# Designing a minibinder against a CesT family chaperone

An exposed β-strand poses a mixed chemical problem. Its backbone offers hydrogen bonds with a strict geometry, while the surrounding side chains may be greasy, polar or charged. Here the strand lies among hydrophobic patches and glutamates on a Tir chaperone protein (CesT) family protein from Duganella, and the binder is a 64-residue miniprotein. All structures are computed, so every effect on binding is a prediction rather than a measurement.

Target sequence: MNNYESLFYEILTLTRSEQLCWHQIGRKENAEIILNPHLVIRQFASDMRLEGNVLGLLLLERRHLYNEEDFFIEPLEERRAELLVLAEGELIASLTEMSVRLARMMELLDLAIDQSNRRLLVQPA

Starting binder: MEAAFIIAAREIRNDRGRKFLQVRAVTADGDTFGITVPANPSPRARRILRRLLRVLFRIARRRQ

Predicted complex (target, then binder):
């Protein structure tokens, strides 16, 4: 298991235990550091502490794209997840289904969606 | 991670002109691994990444 994959599973573990919580932000936020910002459906933000470092986390729900190396095709209807890791405001890496198993990426996304939906149920005072 | 073998790296830009480096590698198990990173990280970002890689190595060892 490589270092980025290990970081991902740490994030997933903390999200499962609700020690790490996600909140929805505008889908057009952070476009300057997103490879395909026009494909973003929803965007979630969180952070975590890792041995004195505060990591910023962005989780994207986006449309799936066929492999672009050979040619561009229209976005597929399938959705995908992408995790951006930031340190001190700077992008460190972006993880996708090429980085970790698709099922785990989608689980993280679904947990973030569920957490955000629970927040929307809070009654105004 | 056991011997990661980089098989491809290509530069790509988003709609805002930001440069990224897409890296493809094969793990010792023969699995393909991909990650996207900034193409020209600042010296500060490089220092932060180096520190984080040490921490991430410890995390990876705990999960084995």
């Amino acid at each position: 298991m490589n270092n980025y994959e290990s970081l991902f599973y740490e994030i997933l573990t903390l999200t499962r235990s609700e020690q790490l919580c996600w909140h929805q932000i505008g889908r057009k936020e952070n476009a300057e550091i997103i490879l395909n910002p026009h494909l973003v459906i929803r965007q979630f933000a969180s952070d975590m502490r890792l041995e004195g470092n505060v990591l910023g986390l962005l989780l994207l729900e986006r449309r799936h794209l066929y492999n672009e190396e050979d040619f561009f095709i229209e976005p597929l209807e399938e959705r995908r997840a992408e995790l951006l890791v930031l340190a001190e405001g700077e992008l460190i890496a972006s993880l996708t289904e090429m980085s970790v198993r698709l099922a785990r990426m989608m689980e993280l996304l679904d947990l973030a969606i569920d957490q955000s939906n629970r927040r929307l149920l809070v009654q105004p005072a | 991670m056991e011997a990661a073998f980089i098989i491809a790296a290509r530069e790509i830009r988003n709609d805002r002109g930001r440069k990224f480096l897409q890296v493809r590698a094969v793990t010792a198990d023969g699995d393909t691994f991909g990650i996207t990173v900034p193409a020209n990280p600042s010296p500060r970002a490089r220092r932060i990444l180096r520190r984080l890689l040490r921490v991430l190595f410890r995390i990876a060892r705990r999960r084995q």

The binder's third strand pairs with the backbone around target S94 and M98. Its first two strands meet target residues A31 to L35, and its helix runs past target E88, L55 and E10. Each trial mutates the template, meaning the best design so far. Mutations always belong to the binder, and target residues are labelled as such.

## The periphery and the pairing strand

Trial 1 combines M1N at the N-terminus with F57A in the helix. The old residues only graze target M1 and N3, respectively. In a word, the prediction is better, and both mutations enter the template. The asparagine finds no steady partner, the alanine still grazes target N3, and binder R10 loses its salt bridge to target E69. These contacts do not explain the gain.

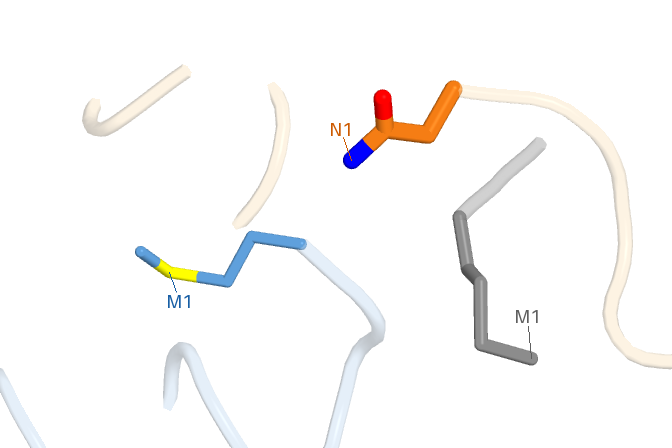
M1N near target M1, with the old binder laid onto the new pose; the old side chain is gray, the new one orange and target residues blue. In every panel, a dashed line is a polar contact in that particular model; a bond that most other predictions lack is treated as absent in the text.

Trial 2 makes P38G in the third strand and R44K in the helix. The proline rests on target L91, and the arginine forms a salt bridge with target E88. The predicted consequence is greatly weakened binding. Glycine hardly reaches the leucine, while lysine touches the glutamate without bridging to it. Either loss could matter, as could glycine's flexibility.

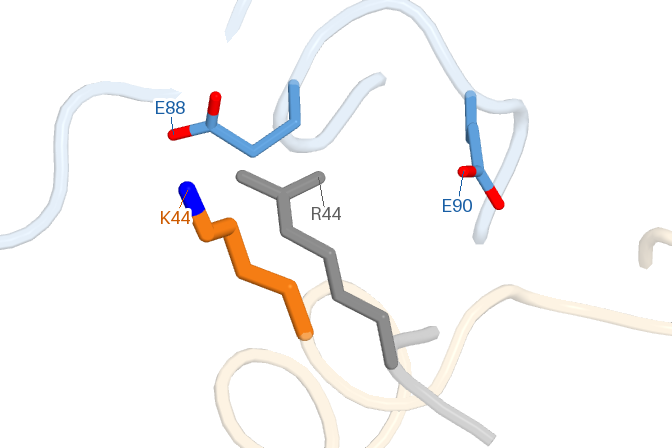
R44K beside target E88 and E90.

Trial 3 pairs R13A in the first strand with G34S in the third. The arginine brushes target L35, and the glycine backbone hydrogen-bonds to target M98 and S99. In this variant, predicted recognition of the target is about equal to the template's, so the template stays. Serine keeps both bonds and leans on target M98, suggesting room for a small side chain.

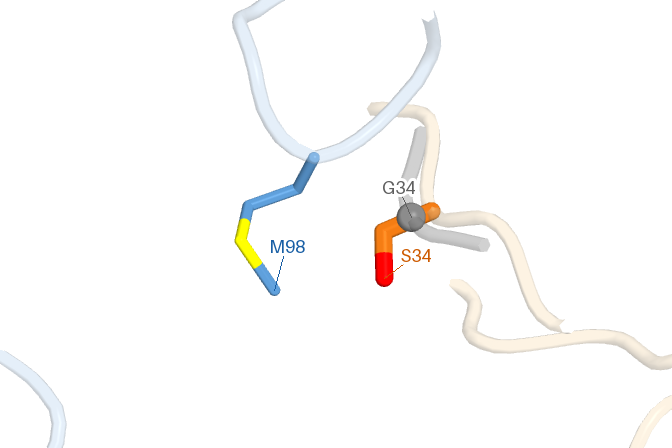
G34S beside target M98.

## The helix face and neighboring strands

Trial 4 places L49P and R51Q in the helix. The leucine lightly touches target Y4 and I92, while the arginine hydrogen-bonds to target N53 and pairs with target E88. The one-word prediction is worse. Glutamine loses both polar interactions. Proline keeps the light contacts, but it lacks the amide hydrogen a helix uses, so either mutation could be responsible.

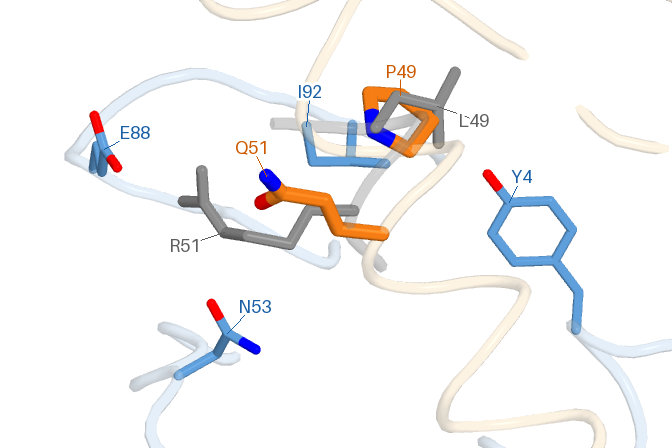
L49P and R51Q with target Y4, N53, E88 and I92.

Trial 5 combines T27D in the second strand with L52V in the helix. The threonine has no steady partner, and the leucine lies against target N53 and L55. The computed consequence is strengthened binding, and both mutations are carried forward. Valine sits against target L55 and I92, binder L49 also settles onto that isoleucine, and binder D29 bonds to the backbone of target M1. The new aspartate lies near the like charge of target E5, so improved hydrophobic fit is a plausible, though unisolated, explanation.

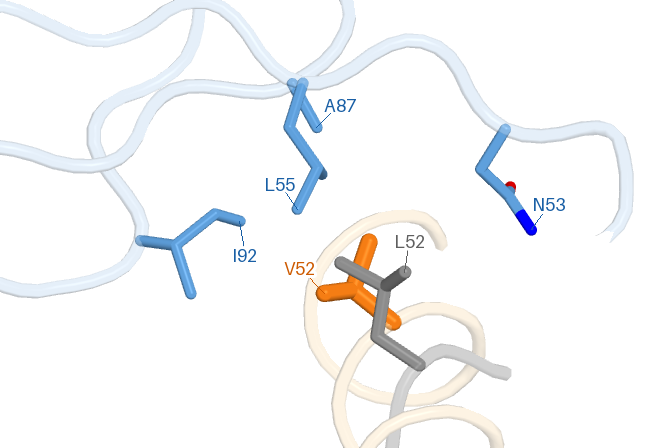
L52V among target N53, L55, A87 and I92.

Trial 6 makes F33I in the third strand and L56K in the helix, replacing residues that rest on target N2 and L7, respectively. Modelled recognition is far poorer than in the template. Isoleucine only skims target N2 and M98, while lysine lies along target S6 and L7. Losing the ring's packing may be costly, and so may placing an amine beside a leucine.

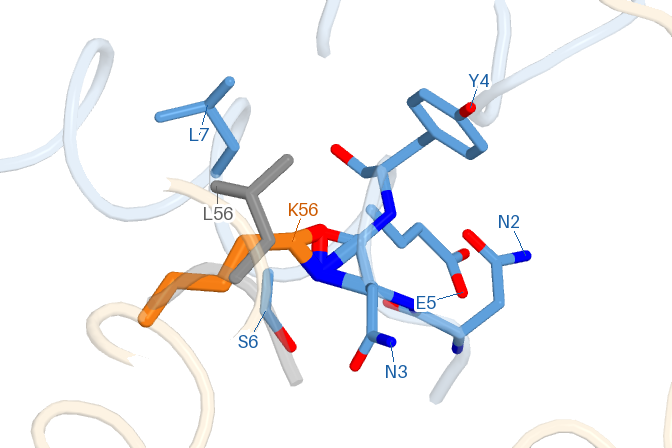
L56K near target N3, S6 and L7, with the old binder laid onto the new pose.

Trial 7 joins G34P with R63A near the helix's end. The glycine supplies backbone bonds to target M98 and S99; the arginine touches target S6 and Y9 and forms a salt bridge with target E10. In brief, the prediction is far worse. The binder cannot be placed reliably, leaving no contacts to interpret. Since serine was tolerated at position 34, proline probably disrupts strand pairing, though removing the arginine may contribute.

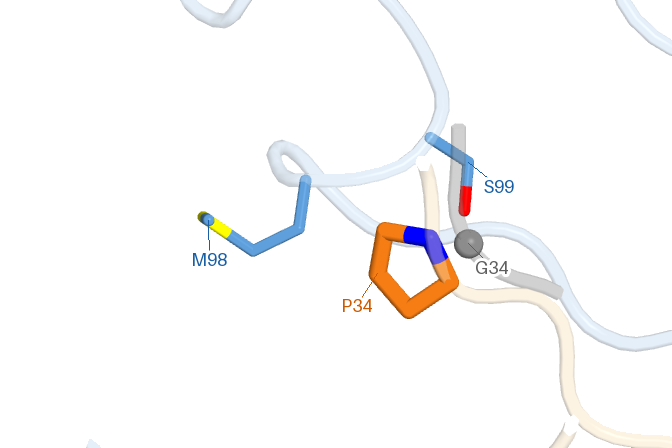
G34P with target M98 and S99.

## The target's loop and N-terminal helix

Trial 8 introduces N14Y in the first strand and L49M in the helix. The asparagine hydrogen-bonds to the backbone of target A31, E32 and I34, and the leucine contacts target I92. The expected consequence is much weaker binding. Tyrosine lies across target I33, I34 and L35 without those bonds, and nearby binder residues I12, R16 and F20 lose contacts. Methionine adds target Y4. The likelier culprit is the loss of a compact amide that fits the loop's backbone.

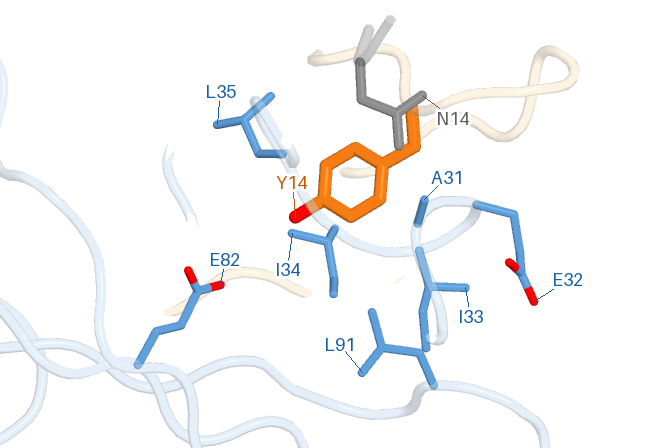
N14Y beside the target loop from A31 to L35.

Trial 9 puts L49Y and A60Y in the helix, where the old residues touch target I92 and N3, respectively. Predicted recognition roughly matches that of the template, which is retained. Binder Y49 hydrogen-bonds to target Y4, and binder Y60 covers target S6 and L7 while bonding to target E10. However, binder I35 loses target A93 and L95, which may offset these additions.

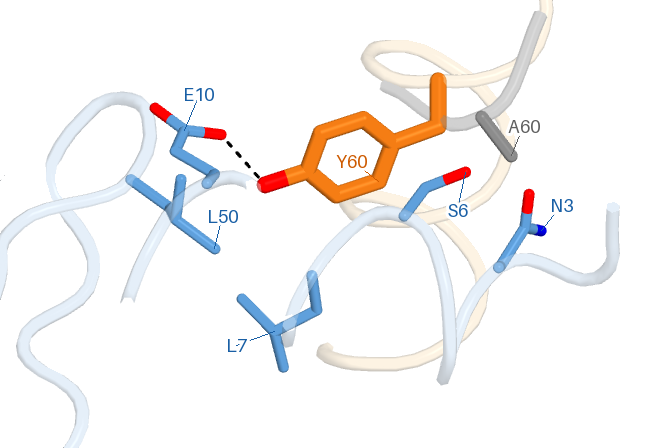
A60Y near target N3, S6, L7 and E10.

Trial 10 combines V37Y in the third strand with A60V. The original valine sits on target A93 and the alanine on target N3. Summed up in a word, the prediction is worse. Tyrosine keeps the old contact and bonds to target Y4, while the new valine merely brushes target S6. Binder I35 and V52 lose some packing, so added bulk may be disturbing the surrounding fit.

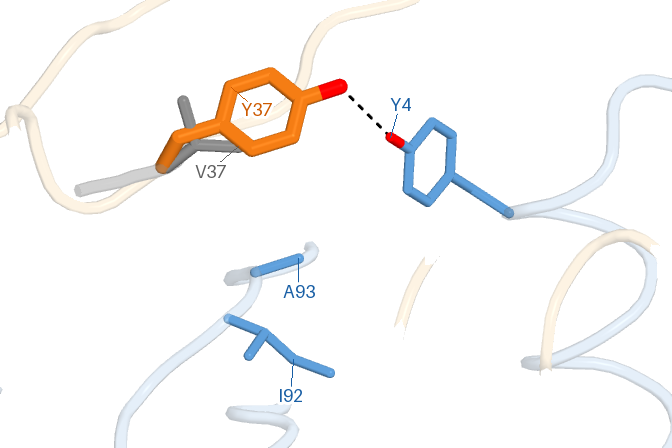
V37Y with target Y4, I92 and A93.

Trial 11 makes D15Q in a loop and L56R in the helix. The aspartate grazes target H38, and the leucine meets target L7. The predicted consequence is preserved binding, with no change of template. Glutamine reaches target P37. Arginine keeps the leucine contact, hydrogen-bonds to target S6 and forms a salt bridge with target E10. Position 56 thus seems able to hold a charge that finds a partner, although the extra contacts bring no net gain.

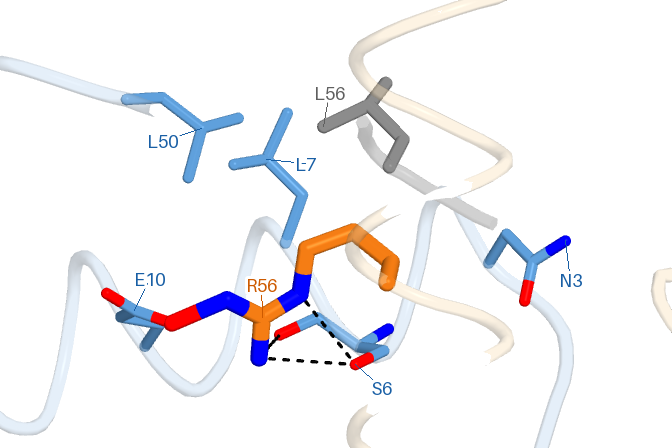
L56R among target N3, S6, L7 and E10.

Trial 12 changes two loop residues through E2N and D29S. The glutamate has no lasting contact, while the aspartate bonds to the backbone of target M1. Computed recognition is about level with the template's, and neither mutation is kept. Asparagine skims target N2 and N3, and serine only brushes target M1, suggesting that the lost bond is dispensable.

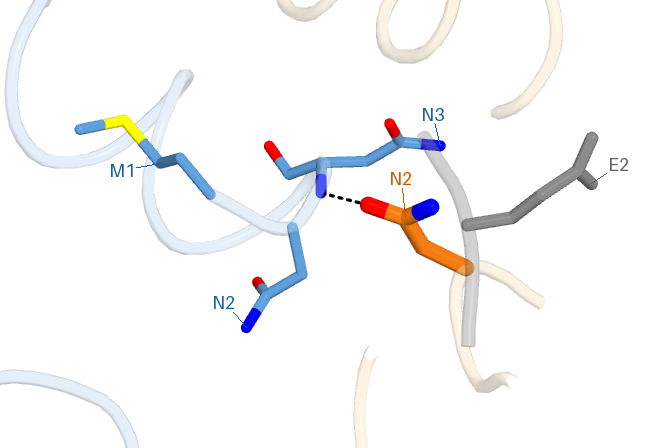
E2N near target M1, N2 and N3.

## The hydrophobic patches and their acidic rim

Trial 13 pairs I12V in the first strand with V55I in the helix. The old isoleucine touches target L35, and the old valine touches target L50 and E51. In a word, the prediction is neutral, and the template stands. Both replacements keep the same partners, so these positions apparently tolerate a one-carbon difference.

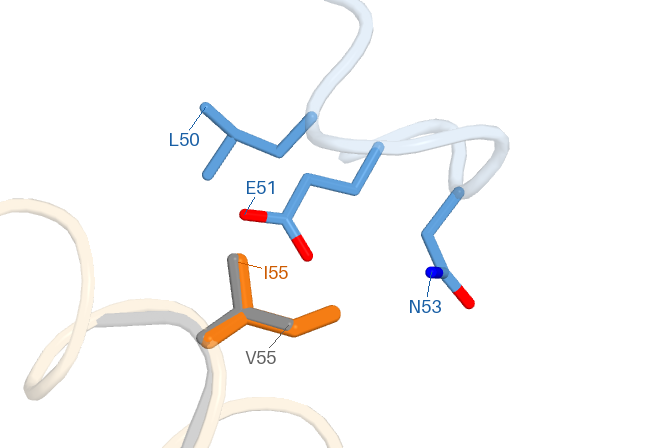
V55I beside target L50, E51 and N53.

Trial 14 combines F33L and L49F, whose original side chains rest on target N2 and I92, respectively. The modelled consequence is weakened binding. Leucine keeps target N2, and phenylalanine spreads over target Y4, L7, L55 and I92. Meanwhile, binder R44 and R51 lose salt bridges to target E90 and E88, respectively. The new ring may shift the helix, but this trial also shares the removal of binder F33 with trial 6.

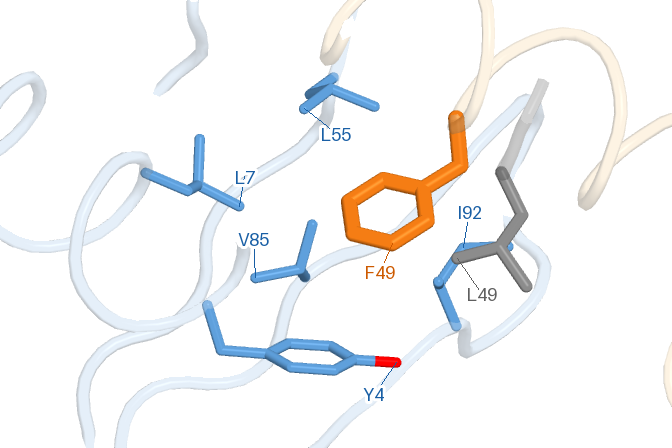
L49F among target Y4, L7, L55 and I92, with the old binder laid onto the new pose.

Trial 15 makes I35F in the third strand and I59K in the helix. Binder I35 nestles among target Y4, A93 and L95, and binder I59 touches target L50. Predicted recognition falls far below the template's. Phenylalanine retains only target Y4, while lysine trades its hydrophobic contact for a salt bridge to target E10. A flat ring may fit poorly where a branched side chain sat, though either mutation could contribute.

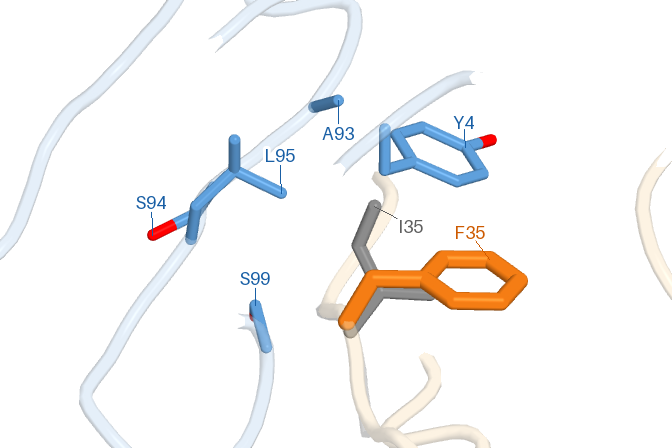
I35F with target Y4, A93 and L95.

Trial 16 introduces P38Y and R44Y. The proline lies on target L91, and the arginine forms salt bridges with target E88 and E90. The one-word prediction is worse. Binder Y38 keeps the leucine contact and bonds to its backbone, while binder Y44 hydrogen-bonds to target E88 and touches target E90. Neutral contacts may be poor substitutes for charge pairing, and proline's rigidity may also be missed.

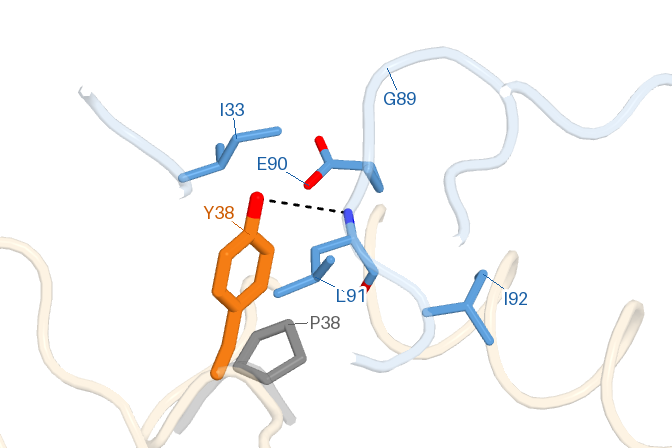
P38Y near target I33, E90, L91 and I92.

Trial 17 couples D29P in a loop with I35F. The aspartate bonds to the backbone of target M1, and the isoleucine contacts target Y4, A93 and L95. The predicted consequence is sharply weakened binding. Proline has no steady partner, and phenylalanine again keeps only target Y4. Losing the aspartate's bond was tolerated in trial 12, so suspicion falls on I35F, although proline could also distort the loop.

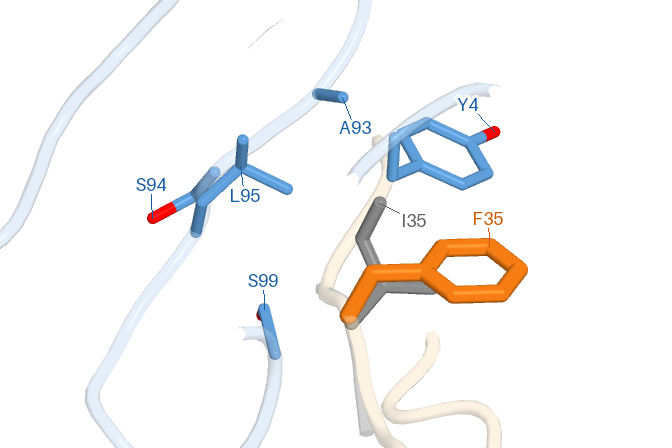
I35F beside target Y4, A93, S94 and L95.

Trial 18 places R51F and R63Y in the helix. Binder R51 engages target N53 and E88, while binder R63 touches target S6 and Y9 and pairs with target E10. Recognition is expected to be poorer than in the template. Phenylalanine rests on target E51 and N53, and tyrosine scarcely reaches target E10 and T13. Both salt bridges disappear, which probably explains why aromatics serve this acidic rim less well.

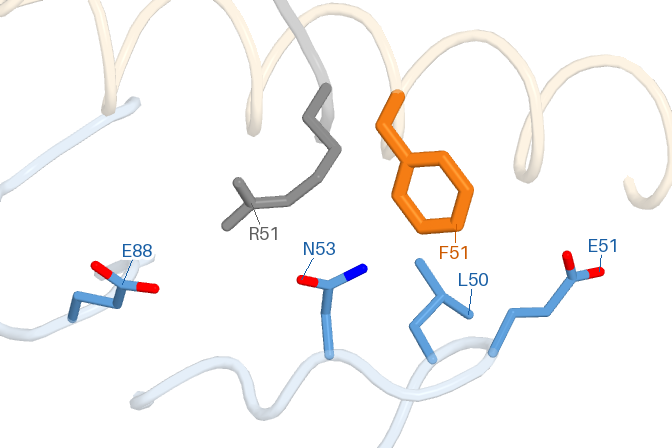
R51F with target L50, E51, N53 and E88.

Trial 19 combines R18T in the second strand with L56A in the helix. The arginine grazes target E32 and I33, and the leucine touches target L7. In a word, the prediction is better, and both mutations join the template. Threonine hydrogen-bonds to the backbone of target E32, and alanine fits against target S6 and L7. Binder S42 gains bonds to target E90 as binder R44 loses its bridge there. The shorter side chains may let the binder seat more comfortably, but their contributions cannot be separated.

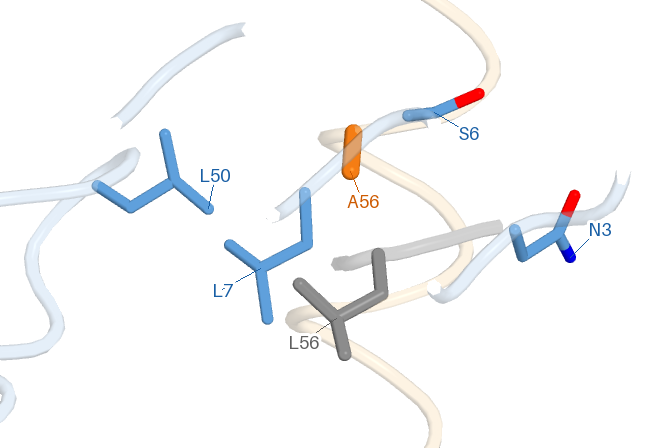
L56A near target N3, S6, L7 and L50.

## The whole interface

The best design comes from trial 19 and carries M1N, R18T, T27D, L52V, L56A and F57A. It is predicted to be far better than the starting binder, and its interface is modelled with confidence.

Final binder: NEAAFIIAAREIRNDRGTKFLQVRAVDADGDTFGITVPANPSPRARRILRRVLRVAARIARRRQ

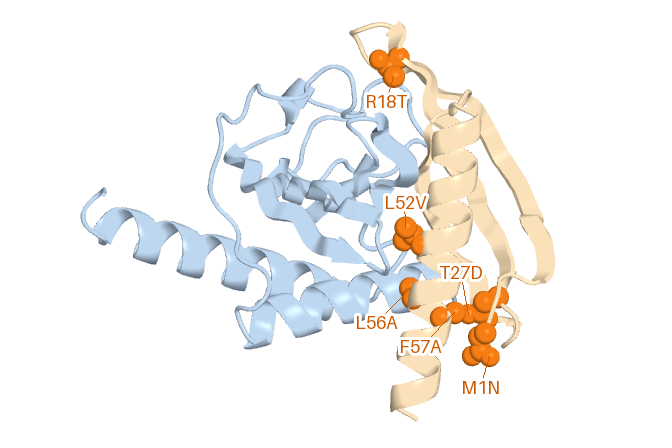
The final complex, with the target pale blue, the binder pale orange and side chains that differ from the start shown as orange spheres.

Because mutations come in pairs, the preferences of individual positions remain inferences. Along the binder's pairing strand, the predictions favor phenylalanine at 33, glycine or serine at 34, branched aliphatic residues at 35 and 37, and proline at 38. Against the target loop, they favor short polar side chains that bond to backbone, as binder N14 and T18 do.

On the binder's helix, they favor modest hydrophobic residues: leucine at 49, valine at 52, valine or isoleucine at 55, and alanine at 56. Arginines at 44, 51 and 63 suit the acidic rim. The predictions disfavor proline at 34 or 49, aromatic rings at 14, 35 or 37, and giving up the rim's charge pairing in exchange for bulk.